The target was the TipAS antibiotic-recognition domain-containing protein from Actinomycetes.

Target sequence: GRQIASVRTTLHKTEEGKELMAEEMFDGVDHNAHAREVTERWGRSAYEEGDRWWRSLGEEGKKAFLDEHEAIARDWGRAREAGAGPGGEQAQDIARRHCAWLSTTAAPSRSYVIGLGEMYAADPRFGKNYDRYGDGTAAFVRDALTIYAEHRLSD

Starting minibinder sequence: MSELEKLEEELEMIEEIIRELMELIGEYFDDYSKDNPASLVKAYFLIRILVKFMNKKERIEKKIKELKQ

In silico complex, binder last:
């Protein structure tokens, strides 16, 4: 209802380069209420866009997306266990695949990939899809993705 | 309010937004399973937004450091 419409409006203003956050901070006195409101707006929009995208895939497309995510995670674990350097050929090829996989849901800029890698290493809920293939795998992914992004991507 | 005080208030709000986004994304990752595979997609669509706020945080932190020199 009303929250859905509000979230869409906020996203459009932000995408056009306007700094909506600064205006909201000076309009509000309760930082926590503001943060919850902004998060609800972005969360609803991301939920709706992701749901539309997922429903647009056929069953084979859904399977391919999930299978590649799992295959990449397994290969990250194998590379780390084998002692591969995060900037070496093996790790950098996995990073290329990881970024290709990301491109199905986003346009992965340099800063996007580096930021995502930092989150994999910083929060166990983000990194557990990799750490289940060996302790330290998420940190290895962070390191390899950062190197890949610095060499191959731009903002 | 000084420029520095305004930036520090903005930083606090952005840090709270990042914290709340990370909790929501974490819930989507926790809900991800073969019975709920779409939850992975929702996490990644929300991560796009989280990264924009993380970049904004970094820019503000840089400005604050420059003002304190």
């Amino acid at each position: 209802g009303r929250q859905i419409a509000s979230v869409r409006t906020t996203l459009h203003k932000t995408e056009e380069g306007k700094e909506l956050m600064a205006e909201e901070m000076f309009d509000g006195v309760d930082h926590n209420a503001h943060a919850r409101e902004v998060t609800e707006r972005w969360g609803r929009s991301a939920y709706e866009e992701g749901d539309r995208w997922w429903r647009s895939l056929g069953e084979e497309g859904k399977k391919a997306f999930l299978d590649e995510h799992e295959a990449i995670a397994r290969d990250w674990g194998r590379a780390r266990e084998a002692g591969a350097g995060p900037g070496g050929e093996q790790a950098q090829d996995i990073a290329r695949r990881h970024c290709a996989w990301l491109s199905t849901t986003a346009a992965p800029s340099r800063s996007y990939v580096i930021g995502l890698g930092e989150m994999y290493a910083a929060d166990p809920r983000f990194g557990k899809n990799y750490d289940r293939y060996g302790d330290g795998t998420a940190a290895f992914v962070r390191d390899a993705l950062t190197i890949y992004a610095e060499h191959r991507l731009s903002d | 309010m000084s420029e520095l005080e305004k930036l520090e208030e903005e930083l606090e709000m952005i840090e709270e937004i990042i914290r709340e986004l990370m909790e929501l994304i974490g819930e989507y990752f926790d809900d991800y399973s073969k019975d709920n595979p779409a939850s992975l997609v929702k996490a990644y669509f929300l991560i796009r937004i989280l990264v924009k706020f993380m970049n904004k945080k970094e820019r503000i932190e840089k400005k604050i450091k420059e003002l304190k020199q």

All structures and outcomes here were computed with a structural model, and remain plausible predictions that no measurement has confirmed.

## Candidate 1: positions 11 and 48

The binder mutations Leu11→Tyr and Arg48→Leu sharply decreased predicted affinity, so the starting design stayed the parent for further mutations. Position 11, in helix 1, made no steady target contact with either side chain. Arg48, in helix 2, had formed a salt bridge with target Glu49 and a hydrogen bond to the backbone of target Thr105. Leucine still rested against target Ala106 and Tyr112 but could make neither polar interaction, and the binder shifted.

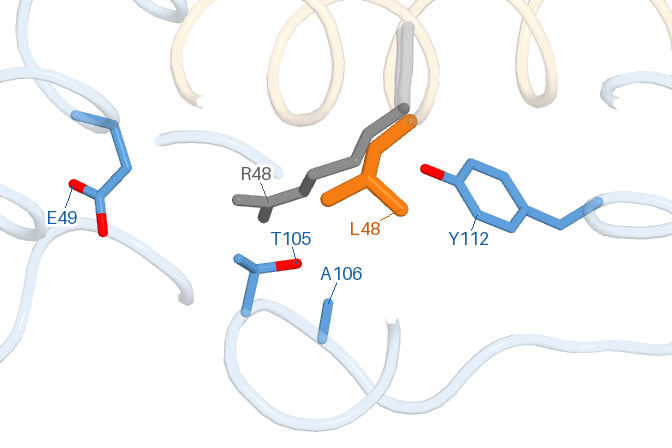
Arg48→Leu, with the old side chain gray, the new one orange, and target Glu49, Thr105, Ala106 and Tyr112 blue. Only one of the repeated predictions is pictured each time, with dashes for its possible hydrogen bonds; only those that persist from model to model count as bonds in the text.

## Candidate 2: positions 22 and 45

Met22→Glu with Phe45→Leu was predicted to weaken binding greatly. In helix 2, the Phe45 ring had spanned target Ala46, Glu49, Gly50, Trp53 and Thr105, of which leucine reached only Glu49. In helix 1, Met22 had lain against target Asp123 and Phe126, while glutamate only grazed that region. Both lost packing and a negative charge near the aspartate may have contributed.

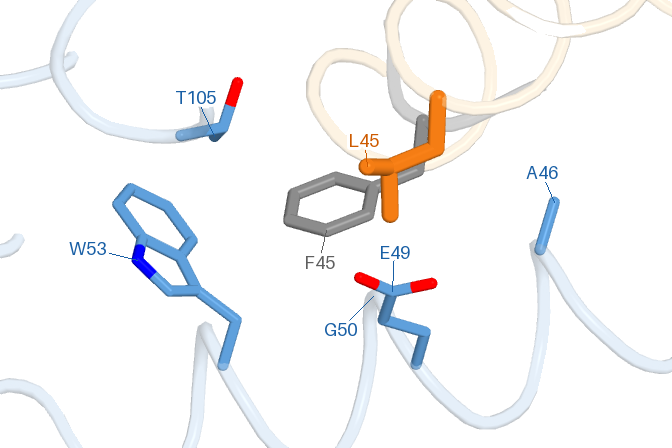
Phe45→Leu among target Ala46, Glu49, Gly50, Trp53 and Thr105.

## Candidate 3: positions 25 and 53

With Ile25→Leu and Phe53→Tyr, the design was much less likely to bind, by the model. Leu25 kept the helix 1 contact with target Phe126, although binder Ile47 lost its own contact with that ring. Phe53, in helix 2, had leaned on target Trp42, whereas tyrosine left it and hydrogen-bonded to the backbone of target Lys18. Either disturbance of packing could have been responsible.

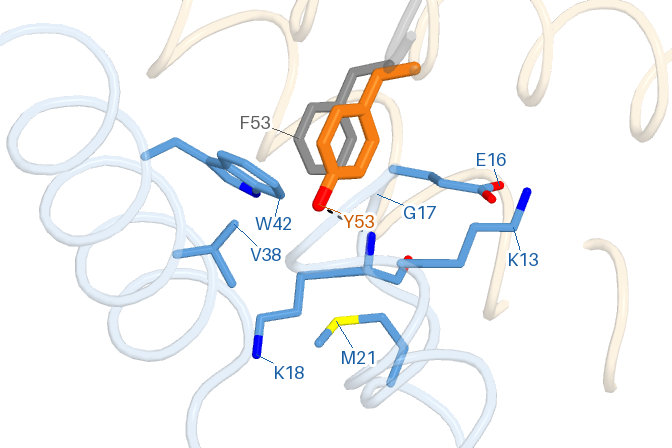
Phe53→Tyr with target residues including Lys18, Met21, Val38 and Trp42.

## Candidate 4: positions 16 and 45

Glu16→Met and Phe45→Val brought a large decrease in predicted affinity. Glu16 had sat against target Ala35, which methionine only brushed. Valine at 45 retained target Ala46 and Glu49 but lost Gly50, Trp53 and Thr105. Although hydrophobic, this short, branched side chain was probably too small to replace the ring.

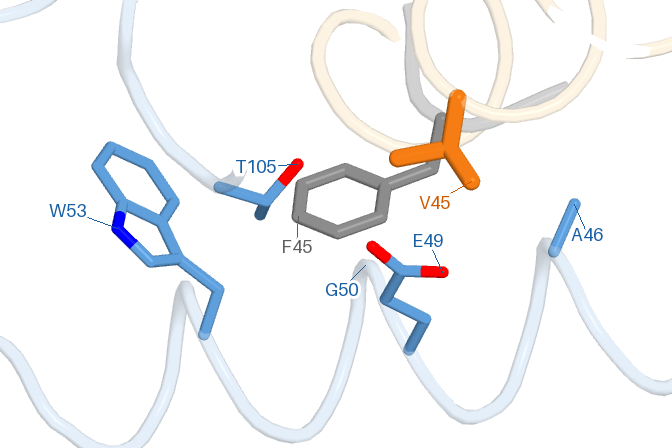
Phe45→Val beside target Ala46, Glu49, Gly50, Trp53 and Thr105.

## Candidate 5: positions 44 and 45

The neighboring helix 2 mutations Tyr44→Leu and Phe45→Arg were predicted to weaken binding. Tyr44 had contacted target Trp101, Leu102, Leu116 and Tyr120, hydrogen-bonding to the last. Leucine kept Trp101 and Leu102, and made a backbone hydrogen bond to target Tyr112. Arg45 gained a salt bridge with target Glu49 and hydrogen bonds to Thr105, but these apparently did not repay the lost aromatic packing.

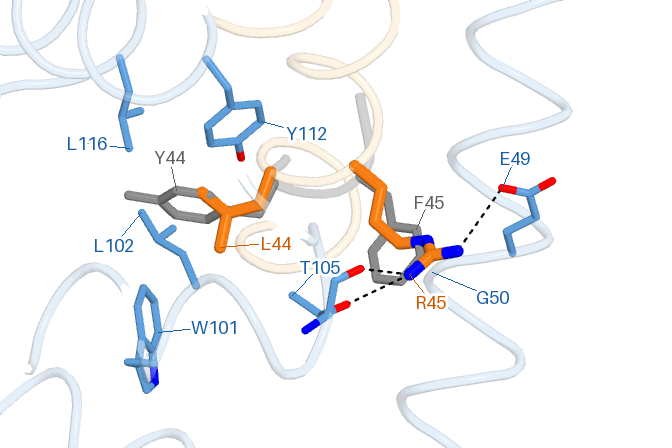
Tyr44→Leu and Phe45→Arg near target Glu49, Trp101, Leu102, Thr105 and Tyr112.

## Candidate 6: positions 23 and 48

Pairing Glu23→Leu with Arg48→Lys decreased predicted affinity steeply. Uncharged leucine removed the helix 1 salt bridge to target Arg125. Lysine preserved the charge at 48 and hydrogen-bonded to target Thr105, yet lost Glu49 and Ala106, perhaps because it lacks arginine's reach and broad, flat end.

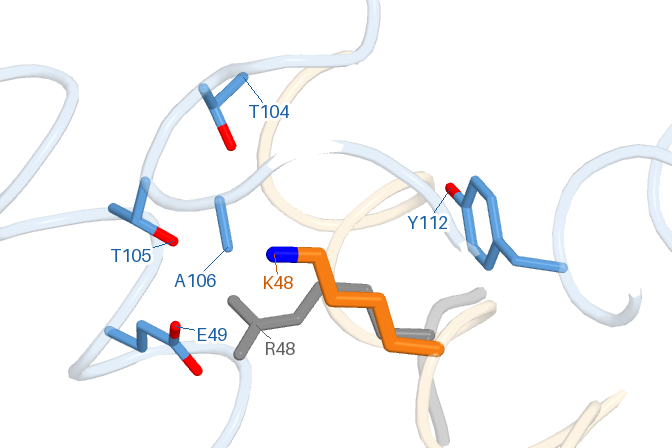
Arg48→Lys with target Glu49, Thr104, Thr105, Ala106 and Tyr112.

## Candidate 7: positions 10 and 42

Glu10→Asp and Lys42→Pro made binding less likely, by the model. Glu10 had been close to the like charge of target Glu19; aspartate instead met target Phe26 and hydrogen-bonded to His31. Proline still touched target Tyr47 but gave up lysine's hydrogen bond to it. Lacking a backbone NH, it may also have strained helix 2, where binder Pro37 and Val41 lost contacts.

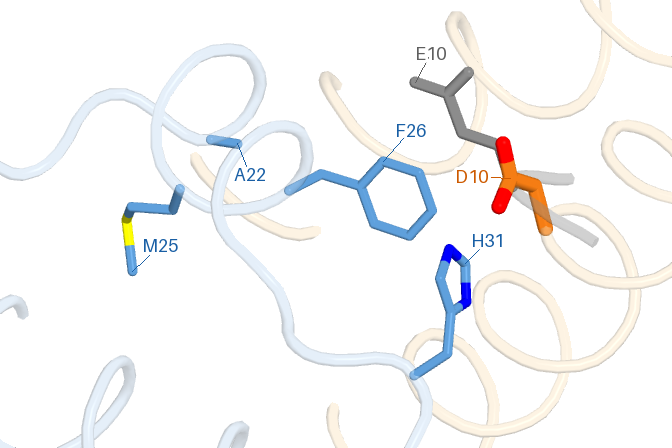
Glu10→Asp near target Ala22, Met25, Phe26 and His31.

## Candidate 8: positions 13 and 37

Met13→Tyr plus Pro37→Met was predicted to weaken binding substantially. Tyrosine kept the helix 1 contacts with target Met25 and His34, added His31 and Ala35, and hydrogen-bonded to His34. Methionine at 37 held target Leu66 but lost Trp54. Proline often suits the beginning of a helix, so its removal early in helix 2 may have outweighed those gains.

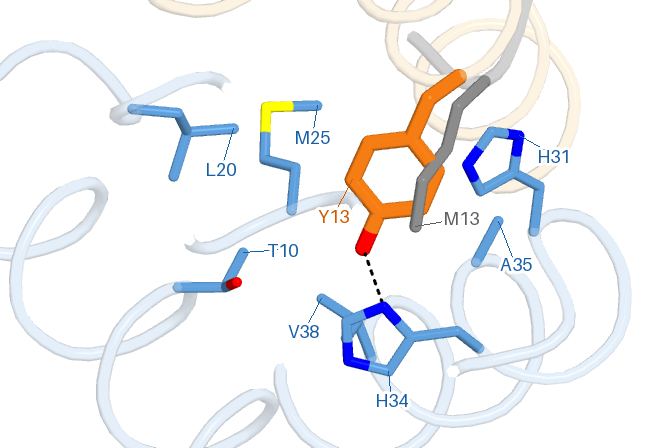
Met13→Tyr among target Met25, His31, His34 and Ala35.

## Candidate 9: positions 12 and 38

Glu12→Lys and Ala38→Leu increased predicted affinity, and this candidate became the parent. Lys12 settled against target His31, which glutamate had only skimmed. Leu38, early in helix 2, kept alanine's contact with target Trp54 and plausibly covered more of the indole ring. Neither mutation was tested alone. The gain came even though binder Glu20 lost its hydrogen bond to target Thr39.

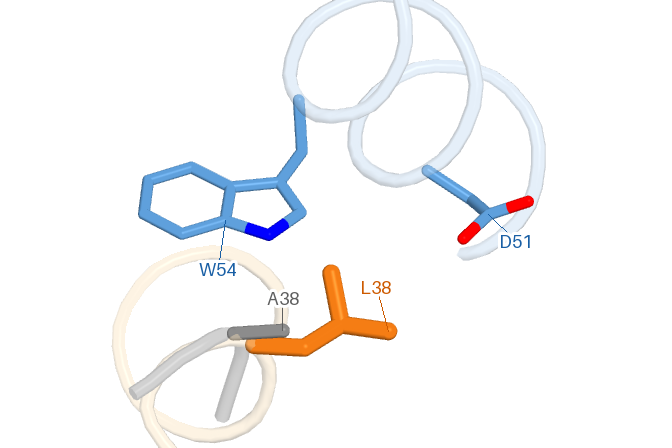
Ala38→Leu beside target Asp51 and Trp54.

## Candidate 10: positions 42 and 45

On the new parent, Lys42→Pro and Phe45→Met greatly decreased predicted affinity. Proline touched target Ala46 as well as Tyr47, but methionine kept only Ala46 and Glu49 from the ring's broad patch. The binder moved, and its Arg48 lost the salt bridge to target Glu49. A proline within the helix may have compounded the loss of the ring.

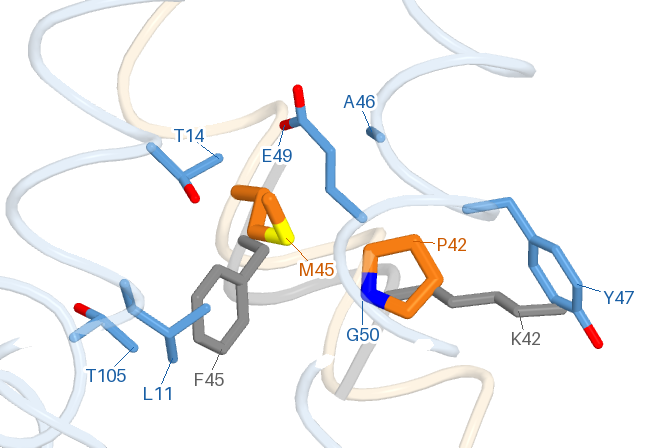
Phe45→Met and Lys42→Pro with target Ala46, Tyr47, Glu49, Gly50 and Thr105.

## Candidate 11: positions 32 and 38

Tyr32→Gln with Leu38→Arg left the design far less likely to bind, by the model. In the parent, loop residue Tyr32 had lightly touched target Leu66 and His69, and Leu38 had rested on target Trp54. The candidate could not be placed reliably on the target, so no new contacts explained the result. A charged side chain may have been poorly suited to position 38.

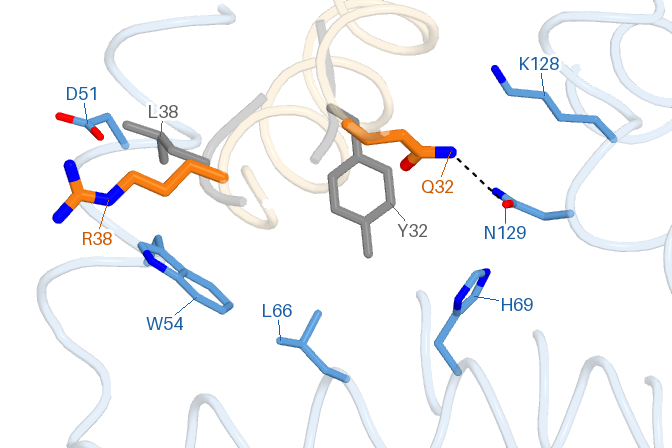
Leu38→Arg and Tyr32→Gln with target Asp51, Trp54, Leu66 and His69.

## Candidate 12: positions 29 and 44

Phe29→Ala and Tyr44→Leu were predicted to weaken binding. Alanine, late in helix 1, still met target Phe126 but no longer reached Arg125. Leu44 kept target Trp101 and made a backbone hydrogen bond to Tyr112, while losing Leu102, Leu116 and Tyr120. Both smaller side chains probably left space that the rings had filled.

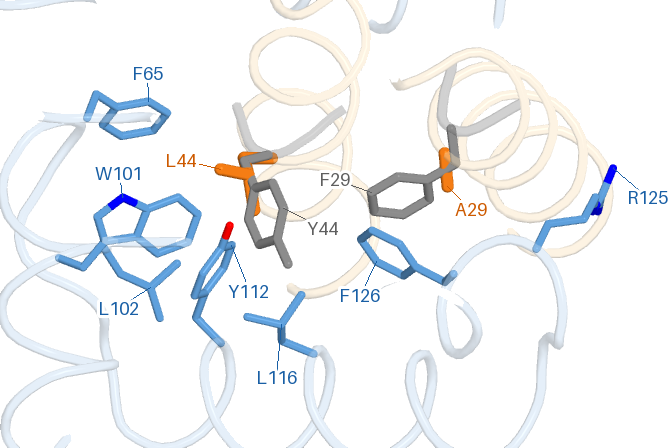
Tyr44→Leu and Phe29→Ala near target Trp101, Leu102, Leu116, Arg125 and Phe126.

## Candidate 13: positions 47 and 48

After Ile47→Phe and Arg48→Trp, predicted affinity decreased sharply. Phe47 added target Gly115 and Met119 to isoleucine's contacts with Tyr112, Leu116 and Phe126. Trp48 lay against target Arg8, Ala106 and Tyr112, without arginine's salt bridge or hydrogen bonds. Binder Tyr44 also lost its packing against target Tyr120, suggesting that the added bulk disturbed the neighboring fit.

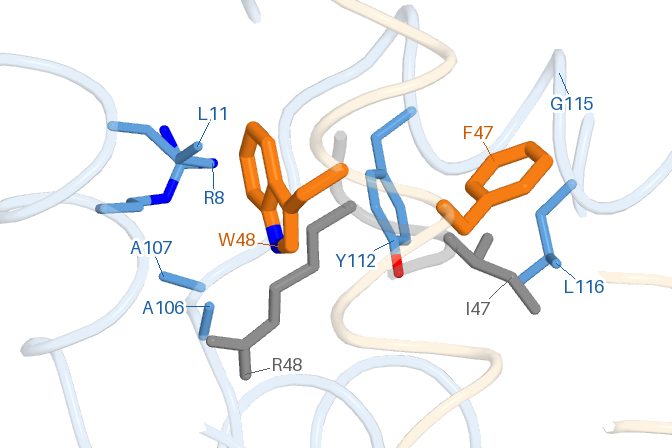
Arg48→Trp and Ile47→Phe among target Arg8, Ala106, Tyr112, Gly115 and Leu116.

## Candidate 14: positions 17 and 44

Combining Ile17→Val with Tyr44→Leu was predicted to weaken binding greatly. Valine preserved the helix 1 contacts with target Ala35 and Val38. Leu44 again lost target Leu102, Leu116 and the hydrogen bond to Tyr120, a likely source of harm. The contacts did not explain why the drop was larger than in candidate 12.

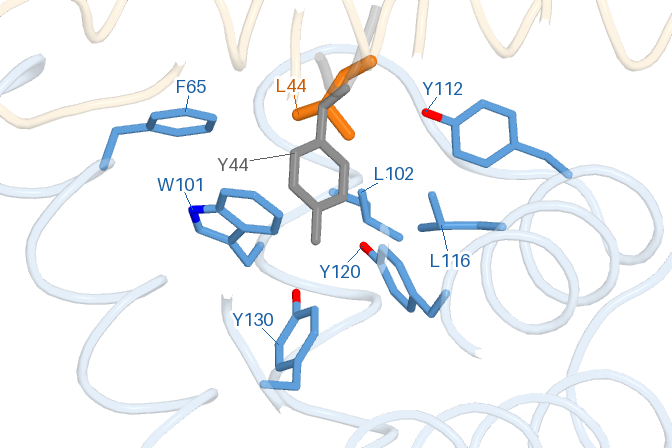
Tyr44→Leu with target Trp101, Leu102, Tyr112, Leu116 and Tyr120.

## Candidate 15: positions 44 and 45 revisited

Tyr44→Leu and Phe45→Arg, now on the parent carrying Lys12 and Leu38, caused a large decrease in predicted affinity. As in candidate 5, arginine bonded to target Glu49 and Thr105 but lost Ala46 and Trp53, while leucine lost target Leu116 and Tyr120. This time the binder also shifted. In both parents, the new polar bonds seemed a poor exchange for the rings.

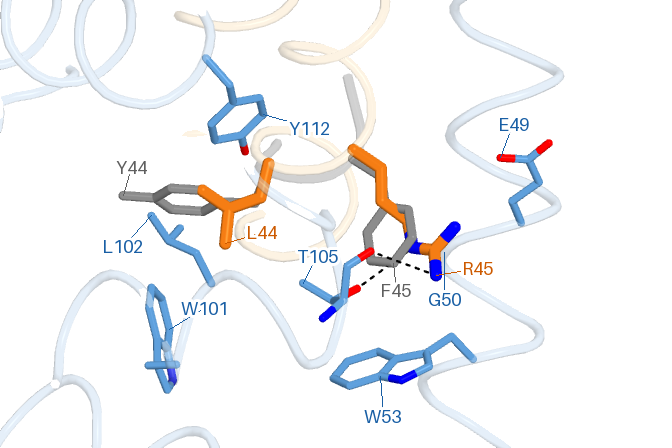
Phe45→Arg and Tyr44→Leu beside target Glu49, Trp53, Trp101 and Thr105.

## Candidate 16: positions 24 and 37

Leu24→Ser and Pro37→Val made the design less likely to bind, by the model. Serine lost the faint helix 1 contact that leucine had made with target Thr39. Valine touched target Trp54 and Leu66 just as proline had. These contacts explained little, though both residues may have been less suited to their places in the helices.

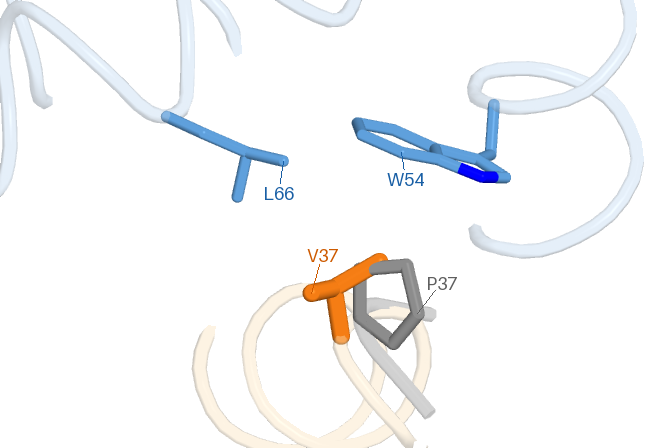
Pro37→Val next to target Trp54 and Leu66.

## Candidate 17: positions 17 and 45

With Ile17→Thr and Phe45→Met, predicted affinity decreased. The smaller, more polar threonine kept target Val38 but lost Ala35. Methionine covered most of the ring's patch here, including target Gly50, Trp53 and Thr105, which may be why the drop was milder than in candidate 10. Its flexible chain may still have fitted less snugly than a ring.

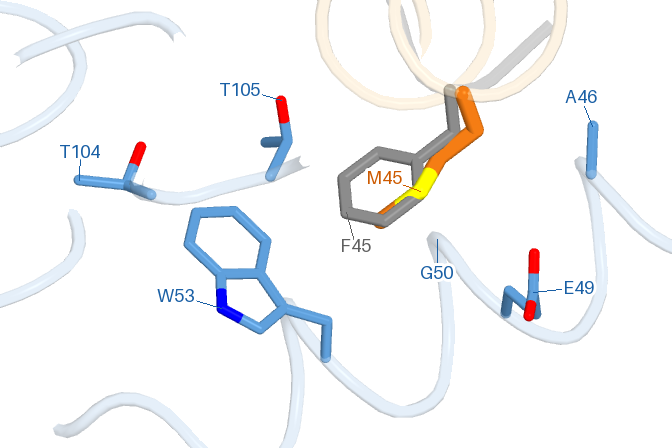
Phe45→Met among target Ala46, Glu49, Gly50, Trp53, Thr104 and Thr105.

## Candidate 18: positions 26 and 55

Gly26→Met together with Asn55→Glu was predicted to weaken binding severely. Glycine, in helix 1, had scarcely met target Arg125, whereas methionine pressed against Asp123, Arg125 and Phe126. The binder shifted and its Met22 and Phe29 lost contacts on that same patch, which suggested crowding. In helix 2, glutamate lost asparagine's hydrogen bond to target Ser111 and found no steady replacement.

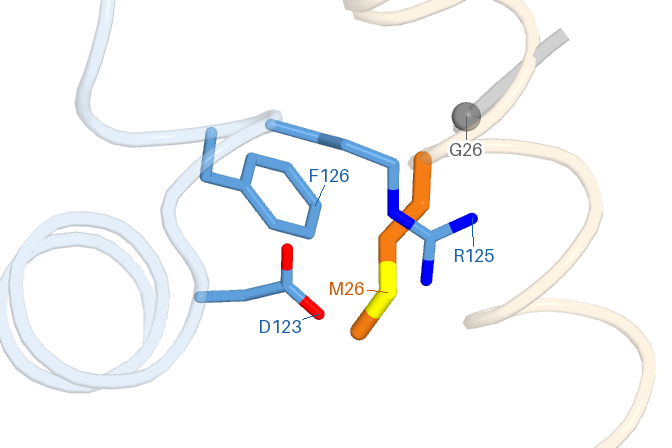
Gly26→Met beside target Asp123, Arg125 and Phe126.

## Candidate 19: positions 42 and 53

Lys42→Val and Phe53→Tyr were predicted to strengthen binding, and both were kept. Valine contacted target Ala46 as well as Tyr47. Tyr53 stayed against target Trp42 and added a hydrogen bond to it, unlike in candidate 3, where it had left that ring. Binder Leu38 and Leu46 also gained contacts with target Tyr47 and Trp42, respectively. Closer packing along helix 2 may have outweighed the hydrogen bonds lost by binder Arg48, though neither mutation could be credited alone.

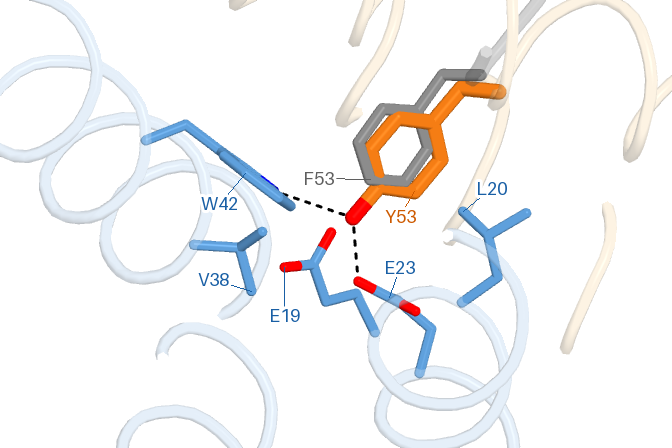
Phe53→Tyr with target Glu19, Leu20, Glu23, Val38 and Trp42.

## The resulting design

Candidate 19 was the best overall, carrying Glu12→Lys, Ala38→Leu, Lys42→Val and Phe53→Tyr. Its predicted affinity was far higher than that of the starting design, and its interface was modelled with confidence.

Final sequence: MSELEKLEEELKMIEEIIRELMELIGEYFDDYSKDNPLSLVVAYFLIRILVKYMNKKERIEKKIKELKQ

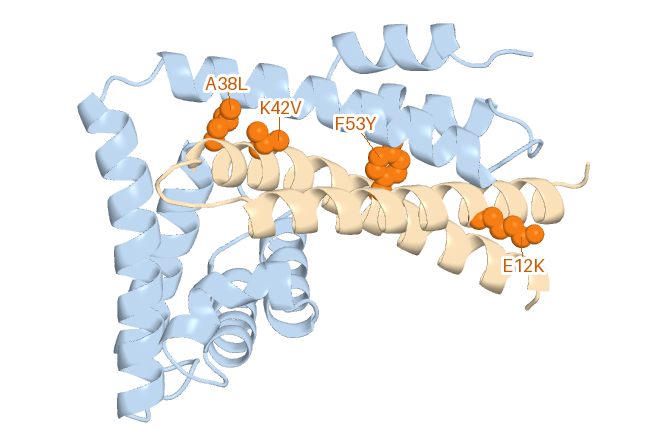
The final complex, with the target pale blue, the binder pale orange, and side chains that differ from the start as orange spheres.

## What the predictions favored

The predictions favored a largely hydrophobic face on binder helix 2, centered on aromatic residues at 44 and 45. Tyr44 reached target Trp101, Leu102 and Leu116 and hydrogen-bonded to Tyr120, while Phe45 covered the surface around target Gly50 and Trp53. Every candidate replacing either ring fared worse, as did those replacing binder Pro37 or Arg48. Arginine's shape may have mattered as well as its charge, since the final design lacked its salt bridge. Because mutations came in pairs, these preferences remain inferences.

Around that core, the model favored nonpolar Leu38 and Val42 against target Trp54 and Tyr47, and Tyr53 when it stayed on target Trp42. In helix 1, the best design placed Lys12 by target His31, Ile17 against target Ala35 and Val38, and hydrophobic Met22, Ile25 and Phe29 around target Phe126. It also retained polar links from binder Glu23, Asp30 and Asn55 to target Arg125, Lys128 and Ser111, respectively.

The predictions argued against smaller or charged replacements for the central rings, proline at binder position 42, extra bulk at 26 or at 47 and 48, and possibly a charge at 38. New contacts were generally not enough when the existing packing was disturbed.